# Nanobody replacements against bacterial ThiS

Target, the thiamine biosynthesis protein ThiS: MKVRVLKLGHAAKEVEVGAGTTVEEALQASGIEQDGYSVTVNGVGANLSASTREGDVIALVPKVEGGN

Starting nanobody (VHH): QVQLQESGGGLVQPGGSLRLSCAASGSILAIDYHGWYRQAPGKQREPVAISIFADTIEYAEPVKGRFTISRDNAQNKVYLQMNSLKPEDTAVYYCWLFDLDDFNQSWGQGTQVTVSS

In silico complex, binder last:
């Protein structure tokens, strides 16, 4: 099945994965590094252990450092 | 192929306001991801405001409450309203869009914003 991995402002890749593949596994298959970015699936926050579905968009959203 | 053209940059005094516009041309049916990035001299390009599926908007912490992203789908335009501008907002501002149908991203050429008295 195909899932799509997008690191906003950086890279985007489609990957072929098996049934039961997790978000983390799909990220590893894409070769796109998380680098502390927040993970979403189809625009909704998701954890790395969540299962993926055909045509999912895994988007890495840049975290904004607040602070001093 | 999507093409992006920024406008609305310029020189403004601290505390002033600017409205950046980004015109998108080409075959666009929906804009699921779009936003604004900026690059100050000697720094890496950084996100300023990002809209995800039009329902989720993320702002960089230094601009929260001062900047507002919006869009006009009928005209294929994206806007950045910048209020209460500070010298540290000085940068080249880039429009950014990702088209999920083509699975491709586009960048504008940039528009200079300078905040100085």

The site combined a hydrophobic sheet surface (target L6, L8, V57, A59, V61), exposed backbone around target G9 and H10, a patch formed by target R4 and A12 to E14, and a loop at target N42 and G43. The binder's CDR3 covered the patch and nearby strands, while CDR2 faced the loop.

All structures and binding effects came from computation, and experiments might show something different. Numbering is sequential along each chain, not by an antibody scheme, and residues belong to the binder unless marked as the target's. Each candidate was made from, and compared with, the best design so far, called the parent.

## Candidate 1: F53->N/F98->N/L100->G

The modeled change was F53->N/F98->N/L100->G, and it appeared to impair binding. In the parent, F53 lay against target N42 and G43, F98 against target L6 and A12, and L100 against target V57. Lost hydrophobic surface was a plausible cause, but the candidate could not be placed reliably and was dropped.

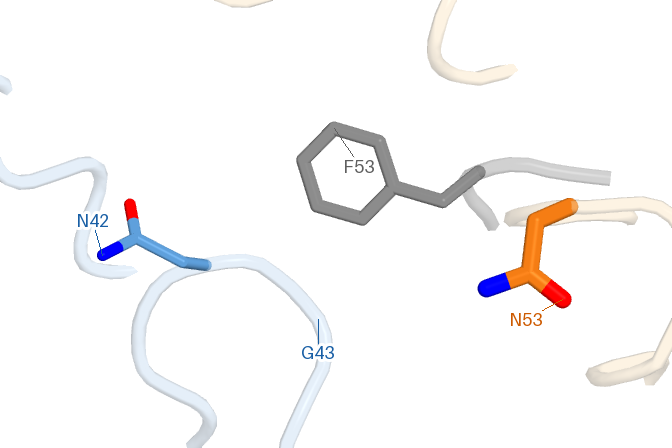
F53->N laid onto the parent's pose near target N42 and G43, with the old side chain gray, the new one orange and target residues blue. Dashes in these pictures mark polar contacts in a single prediction; the text follows the consensus of the predictions, so the two can differ.

## Candidate 2: F53->L/F103->K

The F53->L/F103->K form was predicted to grip the target less tightly. F103 had rested on target R4, A12, K13 and E14, so lysine may have brought positive charge too near the basic side chains there. No dependable pose was available to check this, and the parent stayed.

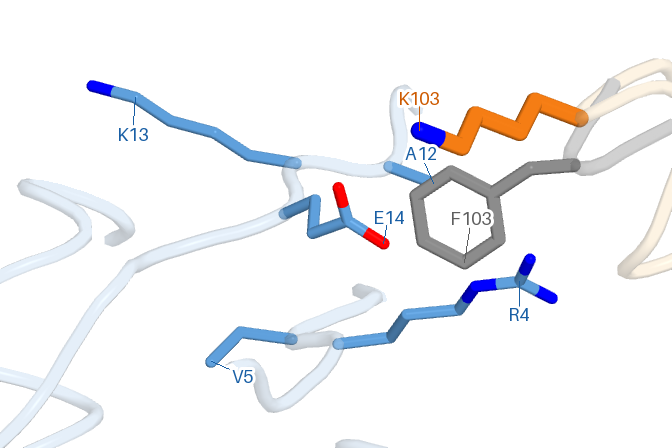
F103->K beside target R4, V5, A12, K13 and E14.

## Candidate 3: Y33->I/Y59->D/F103->R

With Y33->I/Y59->D/F103->R, the target was expected to be held more weakly. Y33 had covered target L6, L8 and A59, whereas Y59 only grazed target V64. Removing the ring at 33 or putting a cation at 103 could each have hurt, though the new pose was uncertain. The parent was kept.

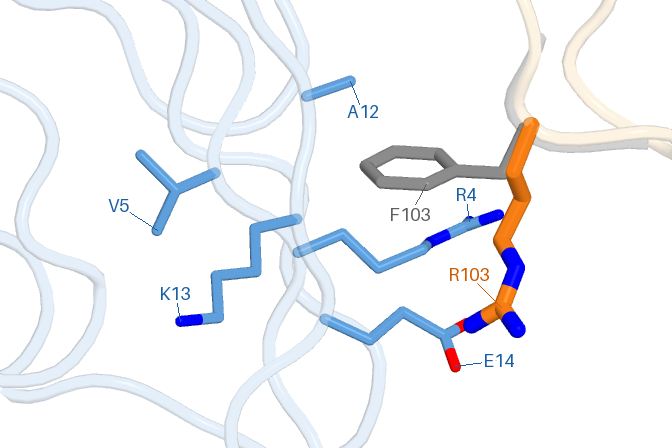
F103->R laid onto the parent's pose, with target R4, V5, A12, K13 and E14.

## Candidate 4: F53->M/E58->L/F103->L

The mutant F53->M/E58->L/F103->L was classed by prediction as affinity-enhancing. L58 settled against target V61, which glutamate had hardly reached, plausibly a better match for a nonpolar neighbor. M53 kept the contacts with target N42 and G43, and L103 kept target R4, K13 and E14 but released A12. Y37 lost its hydrogen bond to the target L8 backbone, and I52 eased off target V61. This candidate became the parent.

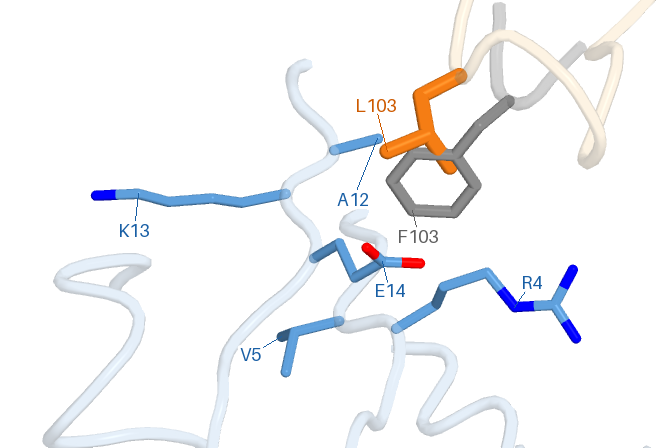
F103->L among target R4, V5, A12, K13 and E14.

## Candidate 5: L58->V/F98->T

What L58->V/F98->T did to computed binding was leave it about as it was. V58 met target V64 instead of V61, and T98 kept target L6 but lost A12. I52 gained contact with target L8, G43 and V61, which may have compensated. Neither replacement was retained.

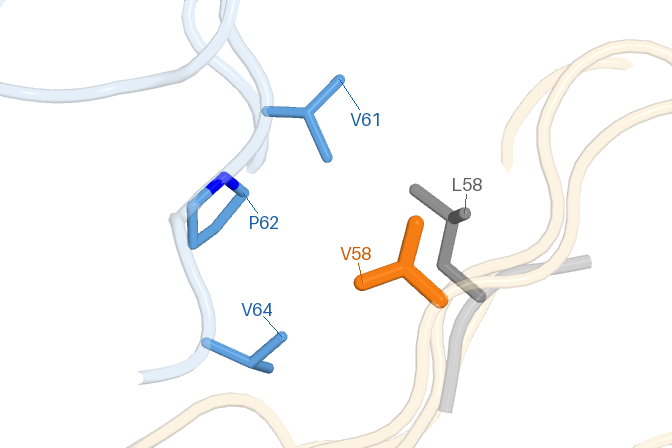
L58->V near target V61, P62 and V64.

## Candidate 6: Y33->V/F98->M/L100->D

When modeled, Y33->V/F98->M/L100->D appeared to impair binding severely. Together the old side chains had covered target L6, L8, A12, V57 and A59. Shrinking that cover and placing a carboxylate by target V57 probably suited the nonpolar surface poorly, although no trustworthy pose emerged. The parent stood.

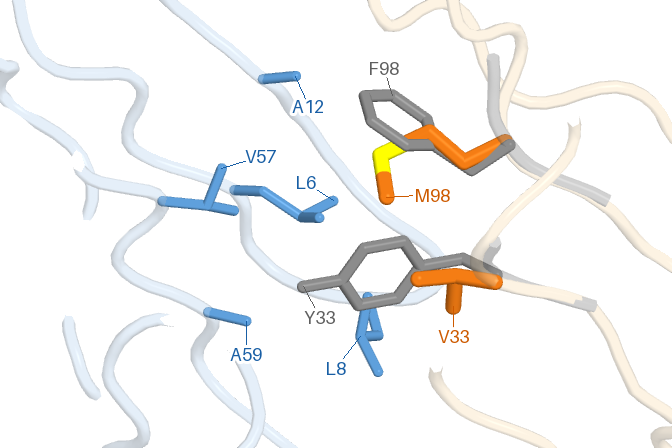
Y33->V/F98->M laid onto the parent's pose, with target L6, L8, A12, V57 and A59.

## Candidate 7: I52->L/L103->V/Q105->E

The I52->L/L103->V/Q105->E form was predicted to grip the target far more tightly. E105 kept glutamine's hydrogen bonds to the backbone of target G9 and H10, added one to target A11 and reached target L6. A carboxylate can accept bonds from neighboring backbone NH groups, which may explain the fit.

V103 regained target A12, L52 closed on target G43, and W96 reached target L6. Y33 traded target L8 and A59 for a bond to the target G43 backbone. The credit could not be divided, and all three replacements passed into the new parent.

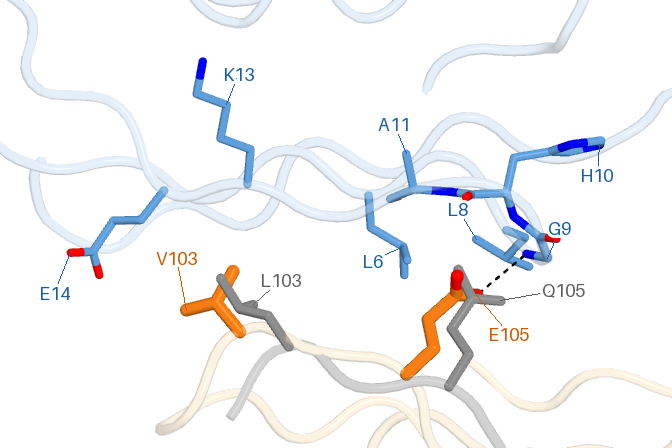
Q105->E/L103->V with target L6, L8, G9, H10, A11, K13 and E14.

## Candidate 8: Y33->N/L52->Q/A54->L

Were Y33->N/L52->Q/A54->L adopted, the predicted hold on the target would be far weaker. Y33 and L52 had both engaged target G43, with Y33 also against target V57, while A54 skimmed target N42 and V44. The amides may have sacrificed nonpolar contact, or leucine may have crowded the loop. The pose was unresolved and the candidate was discarded.

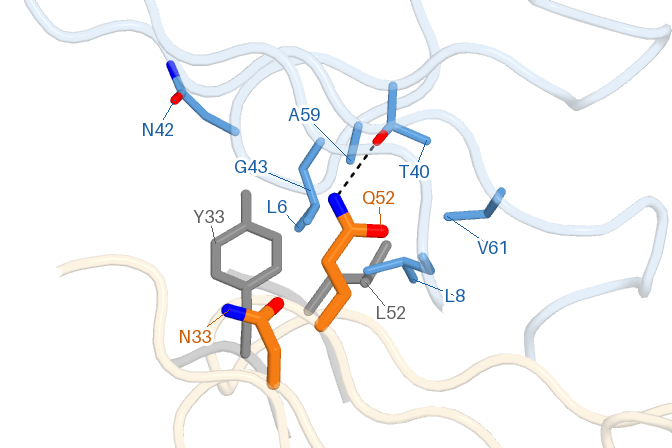
L52->Q/Y33->N with target L6, L8, T40, N42, G43, A59 and V61.

## Candidate 9: M53->G/V103->F

The computed classification of M53->G/V103->F was strongly affinity-reducing. Glycine gave up methionine's contact with target N42. F103 reached target V5 and L6 but left E14, while W96 lost target L6 and Y33 lost target V57. The ring may have displaced its neighbors, or glycine may have loosened CDR2. The parent remained.

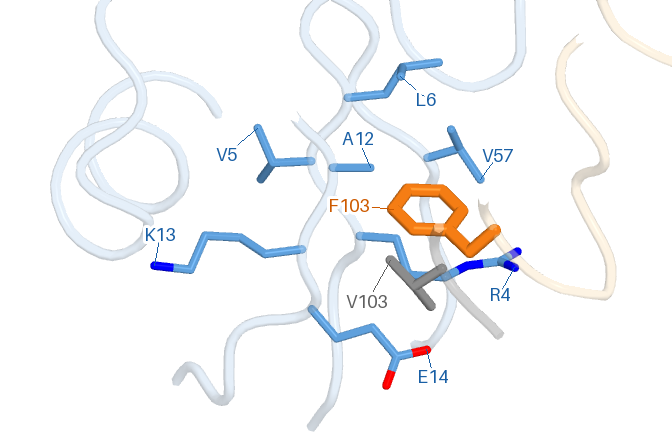
V103->F among target R4, V5, L6, A12, K13, E14 and V57.

## Candidate 10: D55->R/L100->V

The predicted effect of D55->R/L100->V was to strengthen binding. D55 had made no lasting contact, but R55 hydrogen-bonded to the target N42 backbone and lay along target G43 and V44. T56 gained a backbone-to-backbone bond with target G43 as Y33 lost its own bond there, and L52 shifted to target T40.

V100 preserved leucine's contacts with target R4 and V57, so arginine's reach seemed the likelier cause, though it was not tested alone. Both replacements were carried forward.

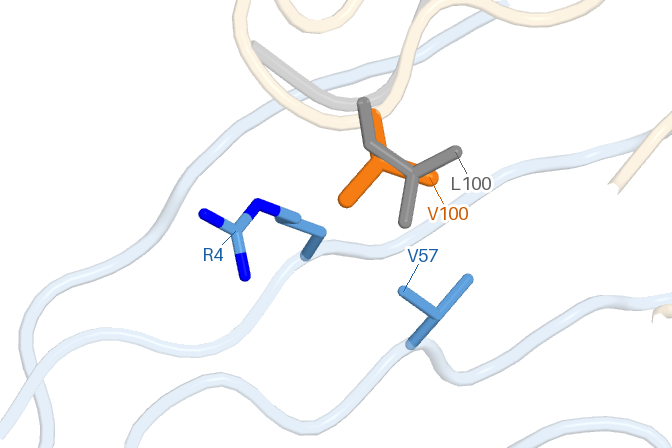
L100->V beside target R4 and V57.

## Candidate 11: A54->G/Y59->T

Modeling of A54->G/Y59->T suggested that binding was essentially unaffected. Position 54 stayed clear of the target, and 59 still only brushed target V64. R55 lost its bond to target N42, perhaps offset by I57 meeting target V61 and L58 meeting target P62. The parent was unchanged.

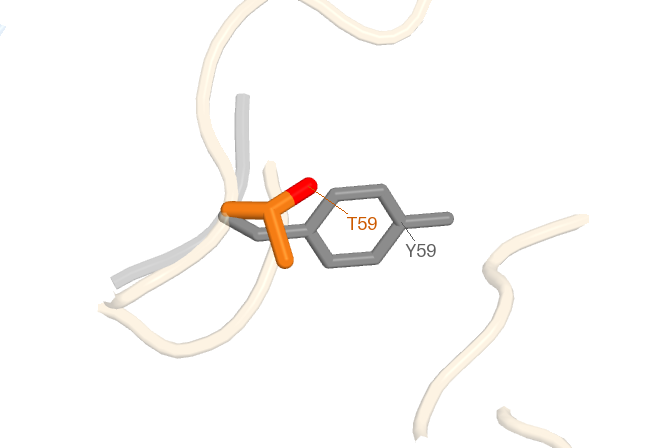
Y59->T, with no target residue close enough to draw.

## Candidate 12: Y33->L/I57->R/V103->L

The Y33->L/I57->R/V103->L form gripped the target far less tightly in the prediction. L33 lost tyrosine's contact with target V57, L103 lost target A12, and R57 found no stable partner. The bond between T56 and target G43 also disappeared. A new salt bridge from D101 to target R4 apparently could not compensate, and the candidate was dropped.

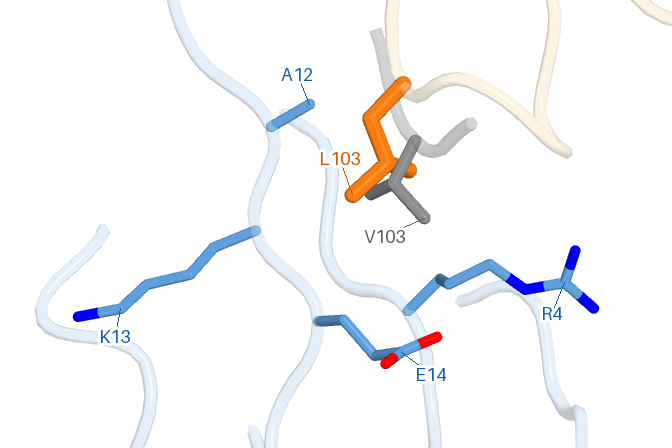
V103->L against target R4, A12, K13 and E14.

## Candidate 13: Y59->T/D102->L

With Y59->T/D102->L in place, the target was expected to be held about equally tightly. T59 stayed on the fringe, near target V64 and E65, and neither residue at 102 engaged the target, which probably explained the tolerance. L58 gained target V64, but the parent was kept.

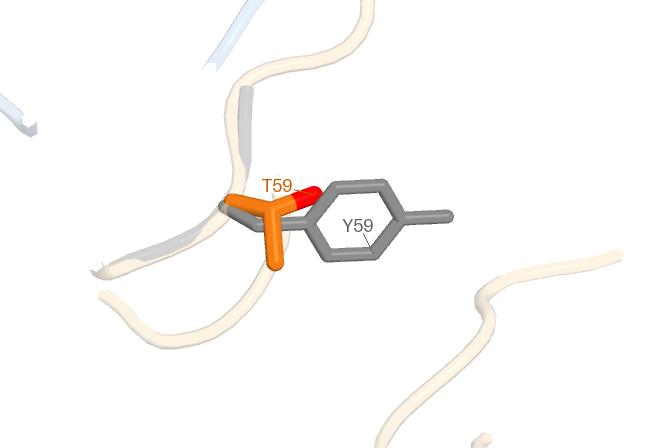
Y59->T, with no target residue within drawing distance.

## Candidate 14: Y33->S/E105->H

The mutant Y33->S/E105->H was computed to be strongly affinity-reducing. Serine lost tyrosine's contact with target V57. H105 added target L8 and still bonded to target G9, but no longer to H10, and T56 lost its bond to target G43. Extra surface contact seemed a poor exchange for these losses. Neither replacement was adopted.

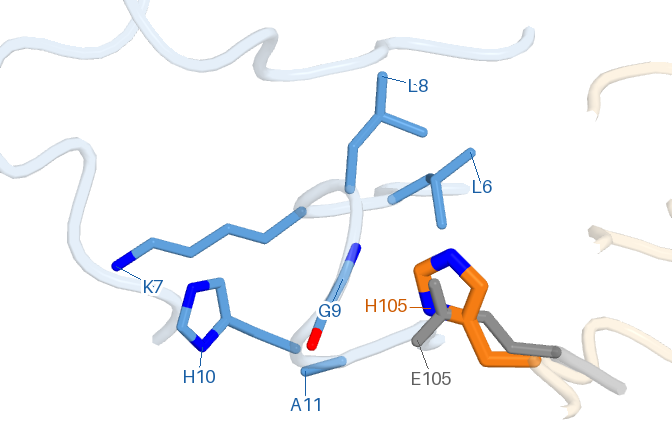
E105->H beside target L6, K7, L8, G9, H10 and A11.

## Candidate 15: I31->L/H34->V/Y59->T

The case modeled here, I31->L/H34->V/Y59->T, appeared to leave binding much the same. Positions 31 and 34 had no persistent target contact before or after, and 59 remained marginal. T56 lost its backbone pairing with target G43, suggesting that this bond was not essential by itself. The parent stayed.

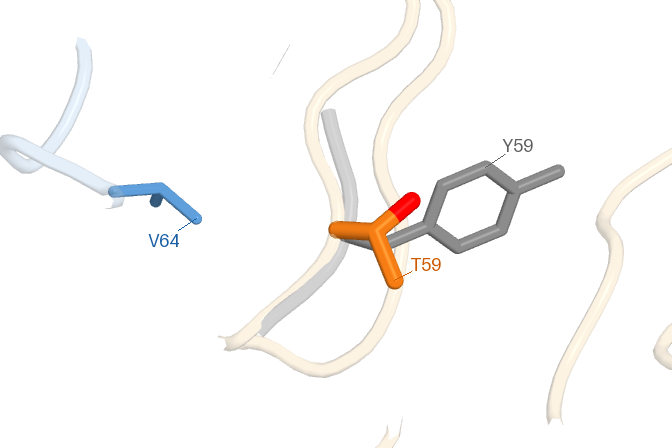
Y59->T near target V64.

## Candidate 16: V100->P/V103->F/E105->Q

The V100->P/V103->F/E105->Q form had a far looser predicted grip. P100 kept target R4 but lost V57, F103 lost target A12 and K13, and Q105 lost the bond to target H10. Contact thinned along CDR3, which probably outweighed a salt bridge gained between D101 and target R4. The candidate was set aside.

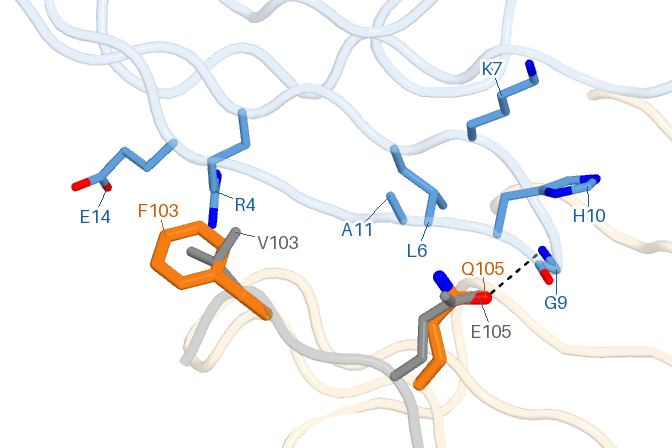
E105->Q/V103->F with target R4, L6, K7, G9, H10, A11 and E14.

## Candidate 17: A54->G/Y59->T/D102->L

Had A54->G/Y59->T/D102->L been adopted, the computed hold would have been about equal. All three positions stayed at or beyond the interface rim. R55 lost its bond to target N42 and P47 left target P62, possibly balanced by M53 reaching target G43 and L58 reaching target P62. The parent was retained.

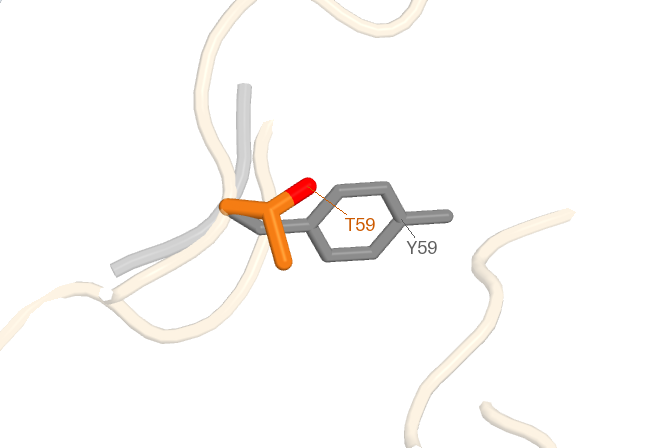
Y59->T, with no target residue near enough to show.

## Candidate 18: R55->G/V103->F

What R55->G/V103->F did to predicted binding was weaken it greatly. Glycine abandoned arginine's contacts with target N42, G43 and V44, and T56 lost its pairing with target G43. F103 touched the same residues as valine, although W96 again lost target L6. Both the released loop and the bulkier ring could have contributed, and the parent stood.

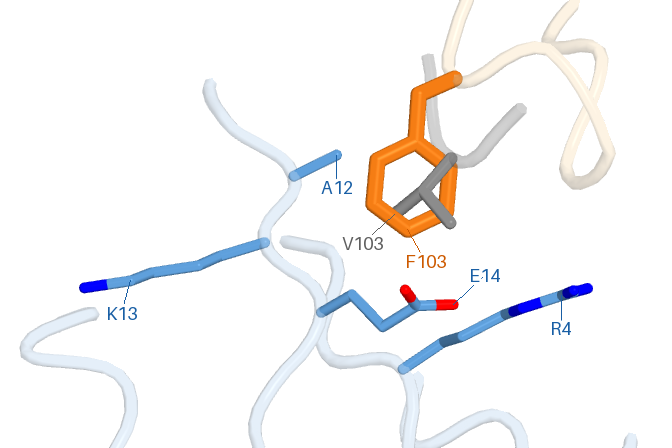
V103->F against target R4, A12, K13 and E14.

## The resulting design

Candidate 10 was the best overall, carrying I52->L/F53->M/D55->R/E58->L/L100->V/F103->V/Q105->E. It was predicted to bind far better than the start, with moderate confidence in its modeled interface.

Final sequence: QVQLQESGGGLVQPGGSLRLSCAASGSILAIDYHGWYRQAPGKQREPVAISLMARTILYAEPVKGRFTISRDNAQNKVYLQMNSLKPEDTAVYYCWLFDVDDVNESWGQGTQVTVSS

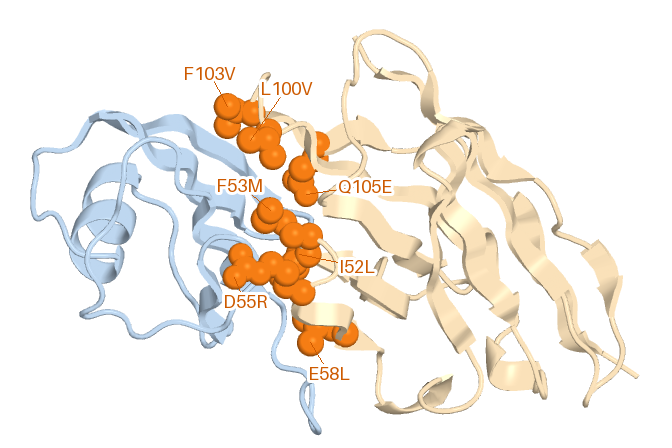
The whole final complex, with the target pale blue, the binder pale orange and side chains that differ from the start as orange spheres.

## What ThiS wanted from a binder

No replacement was tested alone, so these preferences were inferred from combinations. The predictions favored hydrophobic cover over target L6, L8 and V57, supplied by Y33, I50, W96, F98 and V100, with leucine at 58 against target V61. In CDR3 they favored compact valine at 103, on target R4 and A12 to E14, and glutamate at 105 to accept hydrogen bonds from the target G9 and H10 backbone. In CDR2 they favored side chains long enough to reach target T40 and N42 to V44: nonpolar L52 and M53, and hydrogen-bonding R55.

The predictions disfavored every combination that replaced Y33, put a cation at 103, enlarged V103, removed E105 or placed glycine at 53 or 55. A salt bridge to target R4 did not rescue the candidates that gained it, and peripheral changes such as I31->L, H34->V, A54->G, Y59->T and D102->L made little predicted difference.